# Mutating an antibody Fv against an HTH deoR-type domain-containing protein

The target was an HTH deoR-type domain-containing protein from Eubacteriales, possibly a single domain of it: MRPNERRRKILELMNLRRYDTMQHLAEEFGVSRMTIYRDFLTLAEEYPFIHTIGRSGGVSLPDGYYLSRKYLSPDQADAIRRNLNNVTAQDREIFQSILNDFAWSE

The starting Fv, with heavy (H:) and light (L:) chains each numbered sequentially, was: VH: EVQLVQSGAEVKKPGSSVKVSCKASGYTFTYHAISWVRQAPGQGLEWMGEIDPERDSAYYAQKFQGRVTITADESTSTAYMELSSLRSEDTAVYYCARRGPLRDPVTYWGQGTLVTVSS VL: NFMLTQPHSVSESPGKTVTISCTRSSGSIDEHLLQWYQQRPGSAPTTVIYRGDKRASGVPDRFSGSIDSSSNSASLTISGLKTEDEADYYCQSYDFDFDEIVFGGGTKLTVL

Modelled complex:
Amino acid sequence: MRPNERRRKILELMNLRRYDTMQHLAEEFGVSRMTIYRDFLTLAEEYPFIHTIGRSGGVSLPDGYYLSRKYLSPDQADAIRRNLNNVTAQDREIFQSILNDFAWSE
Amino acid sequence: EVQLVQSGAEVKKPGSSVKVSCKASGYTFTYHAISWVRQAPGQGLEWMGEIDPERDSAYYAQKFQGRVTITADESTSTAYMELSSLRSEDTAVYYCARRGPLRDPVTYWGQGTLVTVSS
Amino acid sequence: NFMLTQPHSVSESPGKTVTISCTRSSGSIDEHLLQWYQQRPGSAPTTVIYRGDKRASGVPDRFSGSIDSSSNSASLTISGLKTEDEADYYCQSYDFDFDEIVFGGGTKLTVL
């Protein structure tokens, strides 16, 4: 994986997760912790990443800082709604939470 | 502006413990780690460890592992460092320090707390 | 852990230039992990240089930082020395293998 592609994916993951450790990201991307650290140094030139020391420490984006909030399109939300009764009761609860969080309404 | 205000000087006997407080203001407490650094008289700076207040997760320098405990109280925006089994070599000024973000890792320091360990 | 070695003391006259070195004992020195602090007697340290060559807010432009990969060292250079520059100076880096902050031993700058 190219370094620029890896950094873009790291950024998207951090916007979603809000917090992760460099060890976990290193395992996920199959690179060293030092490589992940250098990726964050590059990203930190444009984004307000916060870092703590140690293996239990990691990186986060500040609470309330989002690149852009993405919502389901009307078609995506409607497809989920149409199929709520076709999934397990357990999965229905999860799909309902996705609608609650990401289906935009005025 | 960022301010870190530490508890006052202490005199302790060998074998006892000391707990130094560090009250933070001027920023969101959970967004930045608090490090603890000490300086013996006439000596250099020595890093002891730090805490991530958001995760309540502390990490310690190997030299201090087992003797130091670093904690944080989000409700009062205060970090604490406790050092146990004190010896005369632990006589030092103890500083808390807030590290900045990766983009601008400028560090802000408390005023220091003198801990004197004597018989 | 690696060590950061600084000269114990340096001195120079007002108006002149001084350079304080900081040599890393093992592993490659990295500008992104390197800071310089100034500590006046009886005071807490303050950041002068961060990420190798960037001045902290309020630091005069006569302070500069640099990295020399061939000698595995960082340098703090102070030109146009003033008597108020008399202080202890510490370099600081991060040991990524052991996850610890490492300080240099410190350099006492005397302005004669």
């Amino acid at each position: 994986m190219r370094p620029n592609e890896r950094r873009r994916k790291i950024l998207e993951l951090m916007n979603l997760r809000r917090y992760d450790t460099m060890q976990h990201l290193a395992e996920e991307f199959g690179v060293s912790r030092m490589t992940i650290y250098r990726d964050f140094l590059t990203l930190a030139e444009e984004y307000p990443f916060i870092h703590t020391i140690g293996r239990s420490g990691g990186v986060s984006l500040p609470d309330g800082y989002y690149l852009s909030r993405k919502y389901l399109s009307p078609d995506q939300a409607d497809a989920i709604r149409r199929n709520l009764n076709n999934v397990t009761a357990q999965d229905r609860e999860i799909f309902q939470s996705i609608l609650n969080d990401f289906a935009w309404s005025e | 502006e960022v301010q870190l205000v530490q508890s006052g000087a202490e005199v302790k006997k060998p074998g006892s413990s000391v707990k130094v407080s560090c009250k933070a203001s001027g920023y969101t407490f959970t967004y930045h780690a608090i490090s603890w650094v000490r300086q013996a008289p006439g000596q250099g700076l020595e890093w002891m460890g730090e805490i991530d207040p958001e995760r309540d997760s502390a990490y310690y320098a190997q030299k201090f592992q087992g003797r130091v405990t670093i904690t944080a109280d989000e409700s009062t925006s205060t970090a604490y460092m406790e050092l146990s089994s004190l010896r005369s070599e632990d006589t030092a000024v103890y500083y808390c320090a807030r590290r900045g973000p990766l983009r601008d890792p400028v560090t802000y320091w408390g005023q220091g707390t003198l801990v004197t360990v004597s018989s | 852990n690696f060590m950061l070695t600084q000269p114990h003391s340096v001195s120079e006259s007002p108006g002149k230039t001084v350079t304080i070195s900081c040599t890393r004992s093992s592993g490659s020195i990295d500008e992104h992990l390197l800071q310089w602090y100034q500590q006046r007697p009886g005071s807490a340290p303050t950041t002068v240089i961060y990420r190798g060559d960037k001045r902290a807010s309020g630091v005069p432009d006569r302070f500069s930082g640099s990295i020399d990969s061939s000698s595995n060292s960082a340098s703090l250079t102070i030109s146009g020395l003033k008597t108020e520059d008399e202080a202890d100076y510490y370099c600081q880096s991060y040991d990524f293998d052991f996850d610890e902050i490492v300080f240099g031993g410190g350099t006492k700058l005397t302005v004669l």

All structures and binding effects described here were inferred by computation, not observed in experiments.

## Variant 1: H:A33R + H:Y59T + L:D99A

In the starting design, the first incumbent, H:A33 touched target T52. H:Y59 and L:D99 lay against target G54, and L:D99 also formed salt bridges with target R33 and R55.

The variant ranked far worse and could not be placed reliably on the target. Losing the salt bridges or crowding an arginine into an alanine's space may have been responsible.

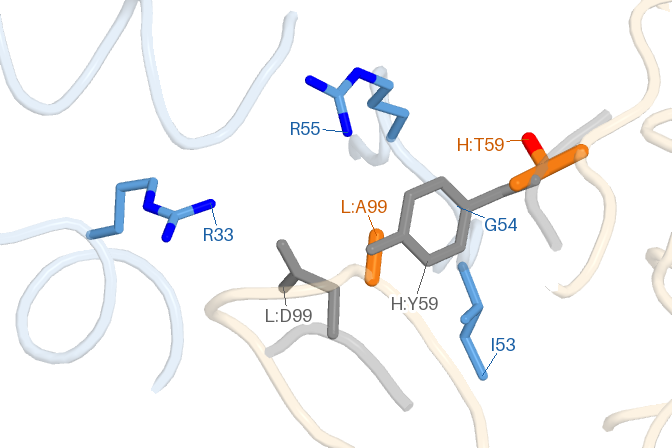
L:D99A and H:Y59T near target R33, I53, G54 and R55, with old side chains gray, new ones orange and target residues blue. Here and below, any dashes link polar atoms that lie close in one sampled model; the description keeps to bonds found in a majority of the models.

## Variant 2: H:R55F + L:D30T + L:F96L

H:R55 rested on target Y19, and L:D30 paired with target R38. In CDR-L3, L:F96 covered target R33, M34 and Y37, its backbone hydrogen-bonding to R33.

This combination came out far behind in the prediction. Its binding geometry was uncertain, so the lost charges and the lost light-chain ring all remained suspects.

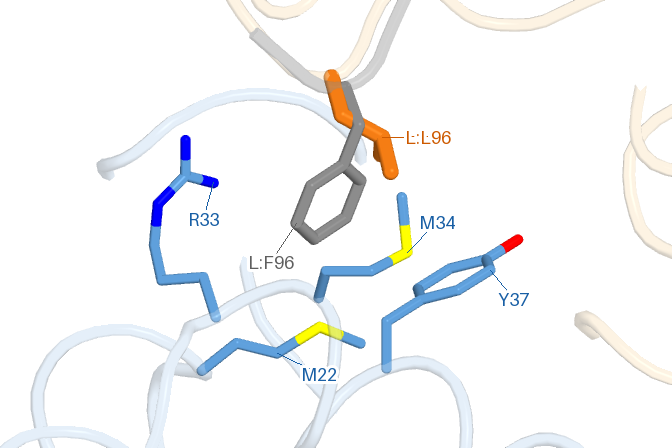
L:F96L, laid onto the incumbent's pose, beside target M22, R33, M34 and Y37.

## Variant 3: H:E50D + H:R103T + L:L33G

H:E50 touched target I53 and hydrogen-bonded to its backbone. H:R103 contacted target A44, and L:L33 met target Y37.

The variant was inferior by the score. H:T103 reached target L41, A44 and E45 and bonded to the A44 backbone. However, the shorter H:D50 lost its hydrogen bond, L:G33 made no stable contact, and H:L102 lost its backbone bond to target F49. These losses apparently outweighed the gains.

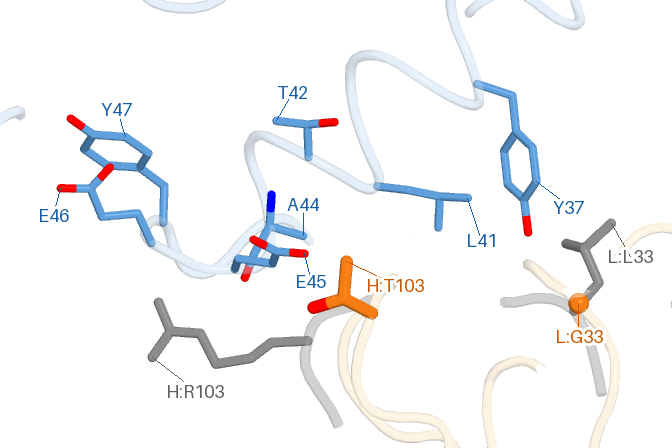
H:R103T and L:L33G with target Y37, L41, A44 and E45.

## Variant 4: H:R99E + L:L33Y

H:R99, in CDR-H3, hydrogen-bonded to the backbone of target H51 and leaned on I53. L:L33 sat against target Y37.

The pair was predicted to be harmful, and no dependable pose emerged. Glutamate cannot donate a hydrogen bond as arginine does, and tyrosine may have been too bulky at L:33.

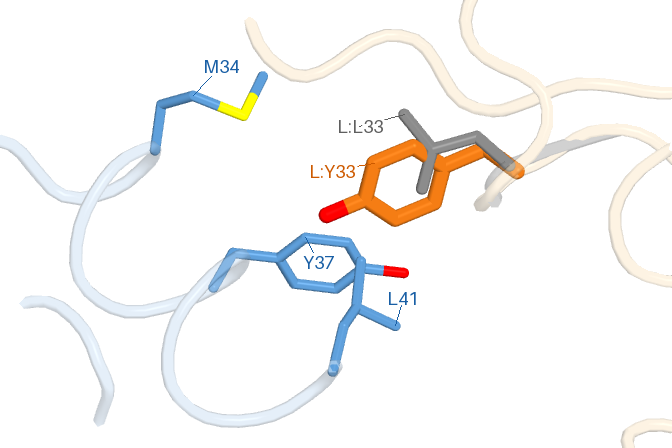
L:L33Y, superimposed on the incumbent's pose, near target M34, Y37 and L41.

## Variant 5: H:Y31H + H:R55Y

H:Y31, in CDR-H1, contacted target I50, P62 and D63 and bonded to the D63 backbone. H:R55 lay on target Y19.

The result ranked far worse, with its placement unresolved. Arginine can stack its charged end on an aromatic ring, an attraction that a neutral tyrosine may not have replaced, although the smaller histidine could also have contributed.

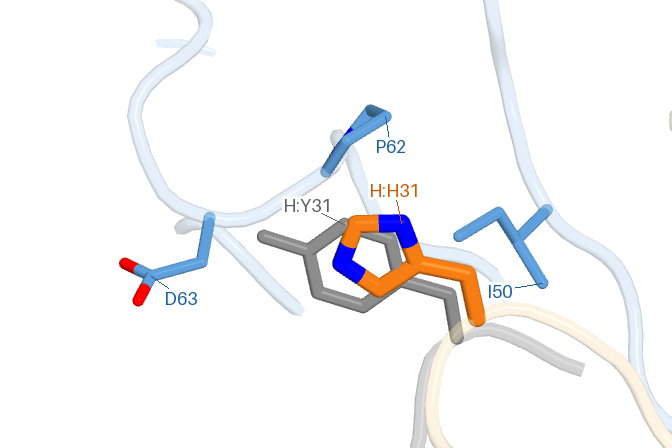
H:Y31H beside target I50, P62 and D63.

## Variant 6: H:Y59D + L:H32P + L:L33G

H:Y59 touched target G54, while the CDR-L1 neighbors L:H32 and L:L33 met target L41 and Y37, respectively.

The mutations were predicted to be harmless but offered no advantage, so the incumbent stayed. H:D59 hydrogen-bonded to target R55 and S56, and L:P32 spread across target M34, Y37, R38 and L41. Meanwhile, L:G33 only grazed target Y37 and L:D30 lost its salt bridge, suggesting that gains and losses canceled.

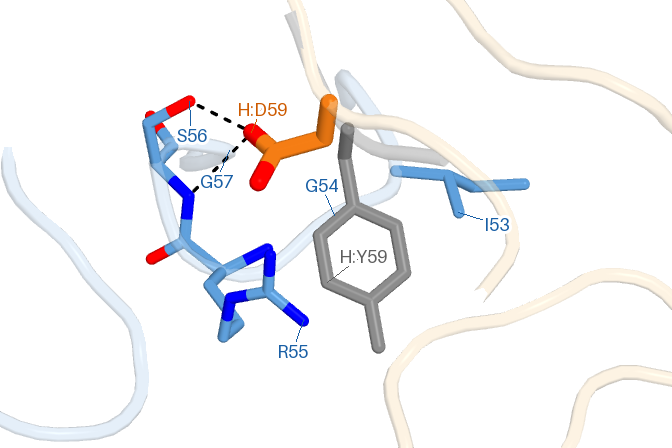
H:Y59D along the target loop from I53 to G57.

## Variant 7: H:Y31F + H:R55M + L:D99T

H:Y31 bonded to the backbone of target D63, H:R55 contacted target Y19, and L:D99 paired with target R33 and R55.

By the score, this variant was far inferior, and it lacked a credible pose. Each mutation removed a hydroxyl or a charge, so lost polar interactions were a plausible cause.

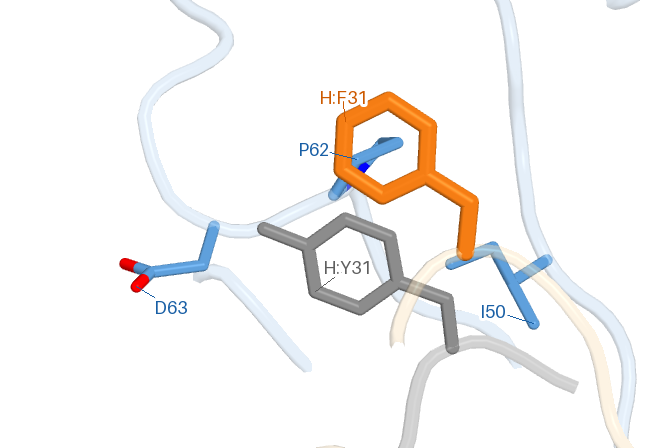
H:Y31F with target I50, P62 and D63.

## Variant 8: H:A58K + H:P101A + L:F96P

H:A58 had no lasting target contact, and H:P101 just brushed target F49. L:F96 lay across target R33, M34 and Y37.

The prediction put the variant behind and left its contacts uncertain. Removing a proline from CDR-H3 and adding one to CDR-L3 could have reshaped both loops.

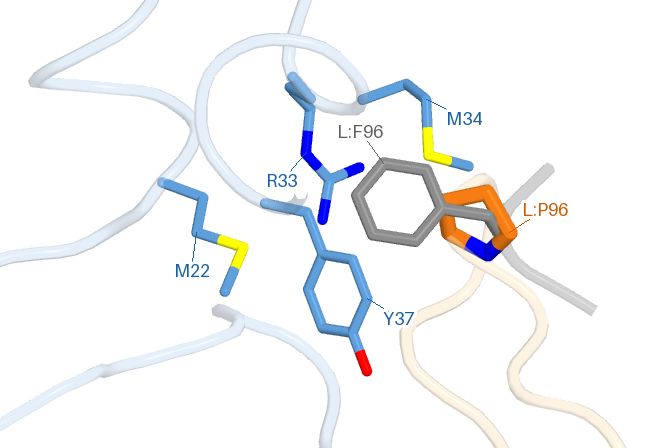
L:F96P near target M22, R33, M34 and Y37.

## Variant 9: H:E50M + H:S57I + H:R99Y

H:E50 and H:R99 both touched target I53 and bonded to the target backbone at I53 and H51, respectively. H:S57 skimmed target S56.

The variant ranked about level and was not kept. H:M50 and H:Y99 still pressed against target I53 without those bonds, H:I57 remained peripheral, and hydrogen bonds elsewhere came and went. Nonpolar packing around I53 seemed an adequate substitute.

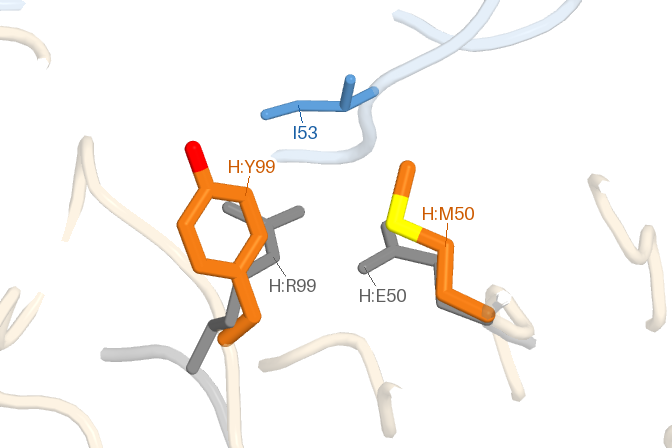
H:R99Y and H:E50M around target I53, with the old binder laid onto the new pose.

## Variant 10: H:D52G + L:F96E

H:D52, in CDR-H2, rested against target T52, and L:F96 covered target R33, M34 and Y37.

Together the mutations were predicted to be very harmful, yielding no trustworthy complex. A carboxylate probably suited the methionine and tyrosine surface poorly, even with an arginine nearby, and glycine may have loosened CDR-H2.

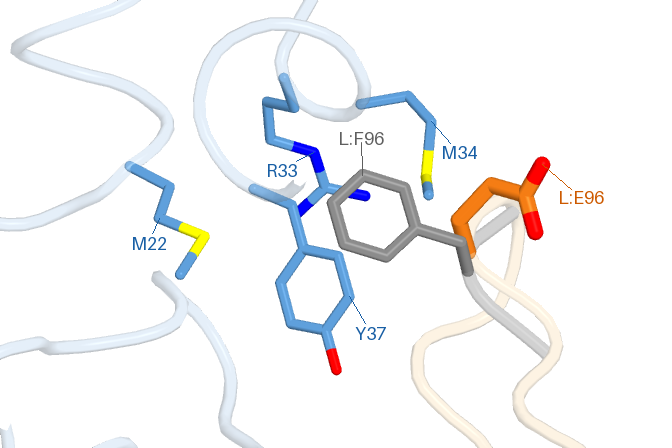
L:F96E beside target M22, R33, M34 and Y37.

## Variant 11: H:Y31H + H:R55D

H:Y31 lay against target I50, P62 and D63, and H:R55 against target Y19.

This pair came out far behind, without a settled pose. Aspartate at H:55 thus fared much as tyrosine had, but both variants also carried H:Y31H, so neither position could be blamed alone.

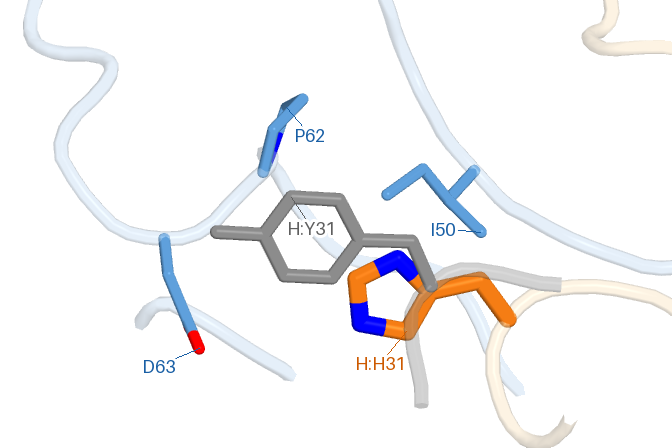
H:Y31H near target I50, P62 and D63.

## Variant 12: H:R55T + H:Y59E + L:Y94F

H:R55 contacted target Y19, H:Y59 met target G54, and L:Y94 touched target I53.

The variant ranked far worse, and its interface could not be modelled with confidence. Every replacement of H:R55 had accompanied a large drop, which implicated that arginine without isolating it.

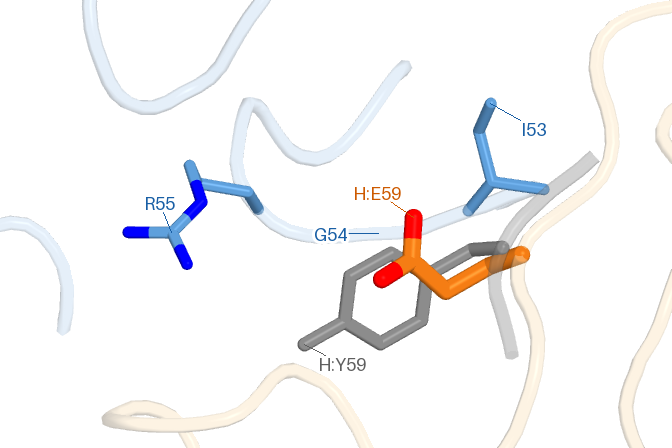
H:Y59E with target I53, G54 and R55.

## Variant 13: H:Y31S + H:L102F + L:E31D

H:Y31 touched target I50, P62 and D63. In CDR-H3, H:L102 sat among target Y37, F40, A44 and H51 and shared a backbone hydrogen bond with F49. L:E31 had no regular target partner.

The score judged the variant inferior. H:F102 lost the backbone bond but extended to target M22, L41, I50 and V59, whereas H:S31 scarcely reached I50 and L:D31 stayed unengaged. Losing the tyrosine may have masked a benefit from the phenylalanine.

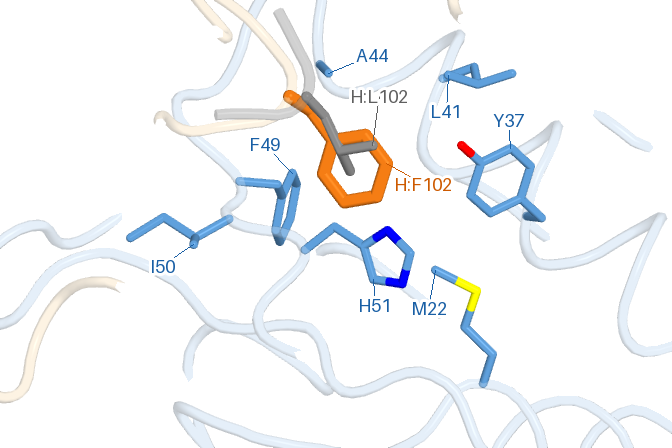
H:L102F among target M22, Y37, L41, A44, F49, I50 and H51.

## Variant 14: H:L102F + L:H32D + L:F96M

H:L102 occupied the patch around target Y37 and F40, L:H32 touched target L41, and L:F96 covered target R33, M34 and Y37.

This variant came out ahead in the prediction and became the incumbent. H:F102 again reached target M22 and V59, L:D32 formed a salt bridge with target R38, and the flexible L:M96 preserved the old ring's contacts. Fuller packing of a hydrophobic pocket, now with H:Y31 retained, was a likely contributor, though the mutations shared the credit.

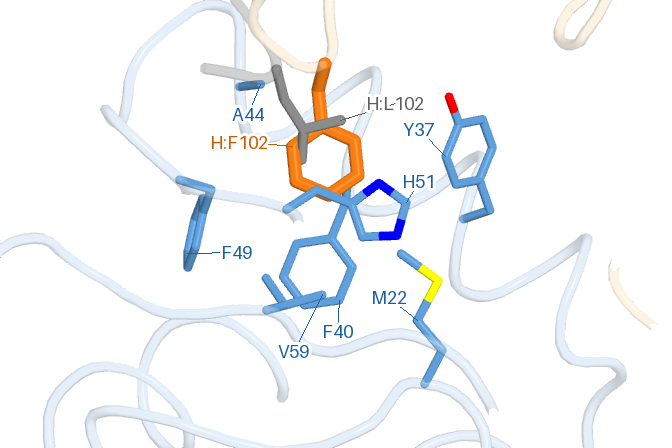
H:L102F among target M22, Y37, F40, A44, F49, H51 and V59.

## Variant 15: H:E54L + H:P101L + H:R103G

In the new incumbent, H:E54 sat near target D63, another negative charge. H:P101 made no persistent contact, and H:R103 touched target E45.

The variant was far superior by the score, and all three mutations were carried forward. H:L54 lay against target D63, H:L101 reached target P48 and I50, and H:G103 only grazed target L41. H:F102 recovered the backbone bond to target F49. Relief of charge repulsion and a better-seated CDR-H3 plausibly acted together.

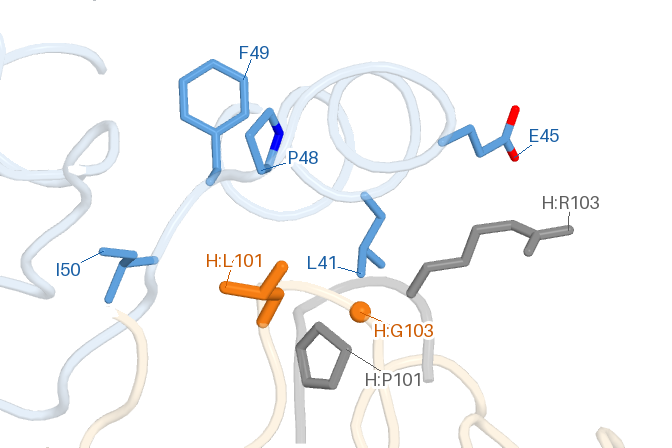
H:R103G and H:P101L near target L41, E45, P48, F49 and I50.

## Variant 16: H:D104K + L:D32L

H:D104 had no stable target contact, while L:D32 paired with target R38 and touched L41.

The pair was predicted to be helpful, making this variant the incumbent. L:L32 gave up the salt bridge and packed across target M34, R38 and L41. L:Y94 gained a bond to the backbone of target G57, while H:R99 lost its contacts. Nonpolar coverage may have been worth more than the ion pair, although H:K104, still off the target, could have acted indirectly.

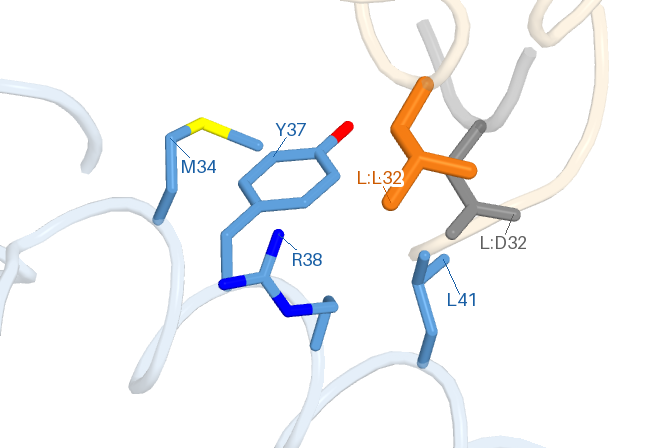
L:D32L beside target M34, Y37, R38 and L41.

## Variant 17: H:E50D + L:L32R

H:E50 bonded to the backbone of target I53, and L:L32 spanned target M34, R38 and L41.

The prediction was roughly a tie, so the incumbent remained. H:D50 lost the bond, and L:R32 kept leucine's contacts despite approaching the like charge of target R38. Its long aliphatic stem may have stood in for leucine, while a restored salt bridge from L:D99 to target R33 perhaps offset the costs.

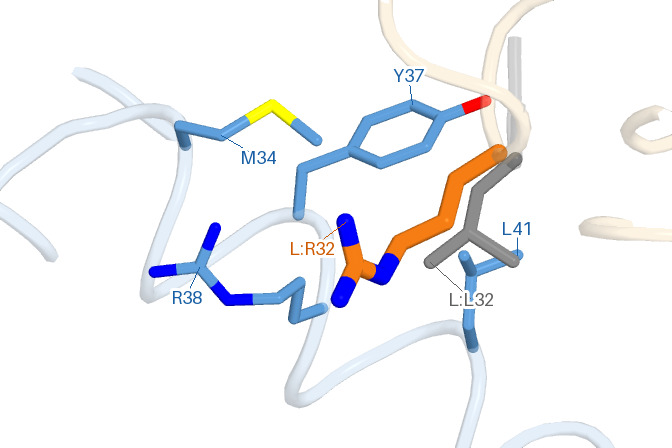
L:L32R near target M34, Y37, R38 and L41, with the old binder laid onto the new pose.

## Variant 18: H:L54R + H:L101G + L:L32D

H:L54 touched target D63, H:L101 met target I50, and L:L32 covered target M34, R38 and L41.

The variant ranked worse and was set aside. H:R54 and L:D32 formed salt bridges with target D63 and R38, respectively, but H:G101 lost target I50 and L:D32 no longer reached M34. Ion pairs carry a cost for shedding water, and these apparently did not repay the lost packing and added loop flexibility.

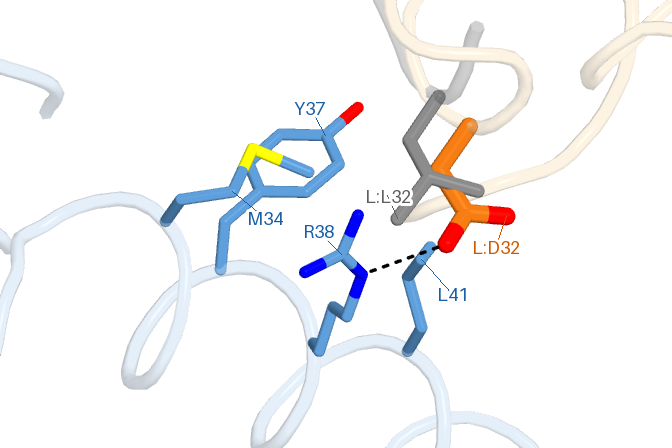
L:L32D with target M34, Y37, R38 and L41.

## The final design

Variant 16 was the overall best, ranking far better than the start with a confidently predicted interface. It carried H:E54L + H:P101L + H:L102F + H:R103G + H:D104K + L:H32L + L:F96M.

Its sequence was: VH: EVQLVQSGAEVKKPGSSVKVSCKASGYTFTYHAISWVRQAPGQGLEWMGEIDPLRDSAYYAQKFQGRVTITADESTSTAYMELSSLRSEDTAVYYCARRGLFGKPVTYWGQGTLVTVSS VL: NFMLTQPHSVSESPGKTVTISCTRSSGSIDELLLQWYQQRPGSAPTTVIYRGDKRASGVPDRFSGSIDSSSNSASLTISGLKTEDEADYYCQSYDMDFDEIVFGGGTKLTVL

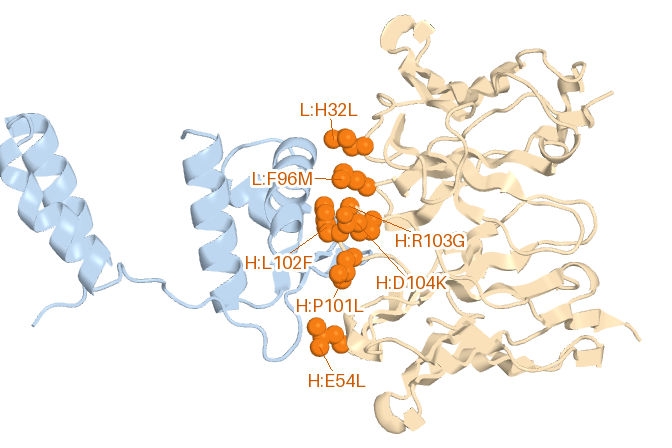
The whole final complex, with the target pale blue, the binder pale orange and side chains that differ from the start as orange spheres.

## What the predictions favored for this target

The predictions favored broad hydrophobic contact, although no mutation was tested alone. Phenylalanine at H:102 filled the pocket lined by target M22, Y37, F40 and V59, flanked by leucine at H:101 on target I50 and glycine at H:103. Leucine suited H:54 beside target D63. Along the target helix from R33 to L41, the preferred design placed methionine at L:96 and leucine at L:32, where arginine also appeared tolerable.

The results supported keeping H:R55 on target Y19, H:Y31 by target P62, and L:D99 at the target G54–S56 loop. Around target I53, packing from H:W47, H:E50, L:Y94 and L:I101 persisted, while the hydrogen bond from H:E50 seemed dispensable.

The changes to avoid, by these predictions, were replacing H:R55, H:Y31 or L:D99, putting leucine, proline or glutamate at L:96, leaving an acid beside target D63, and trading nonpolar packing for extra salt bridges.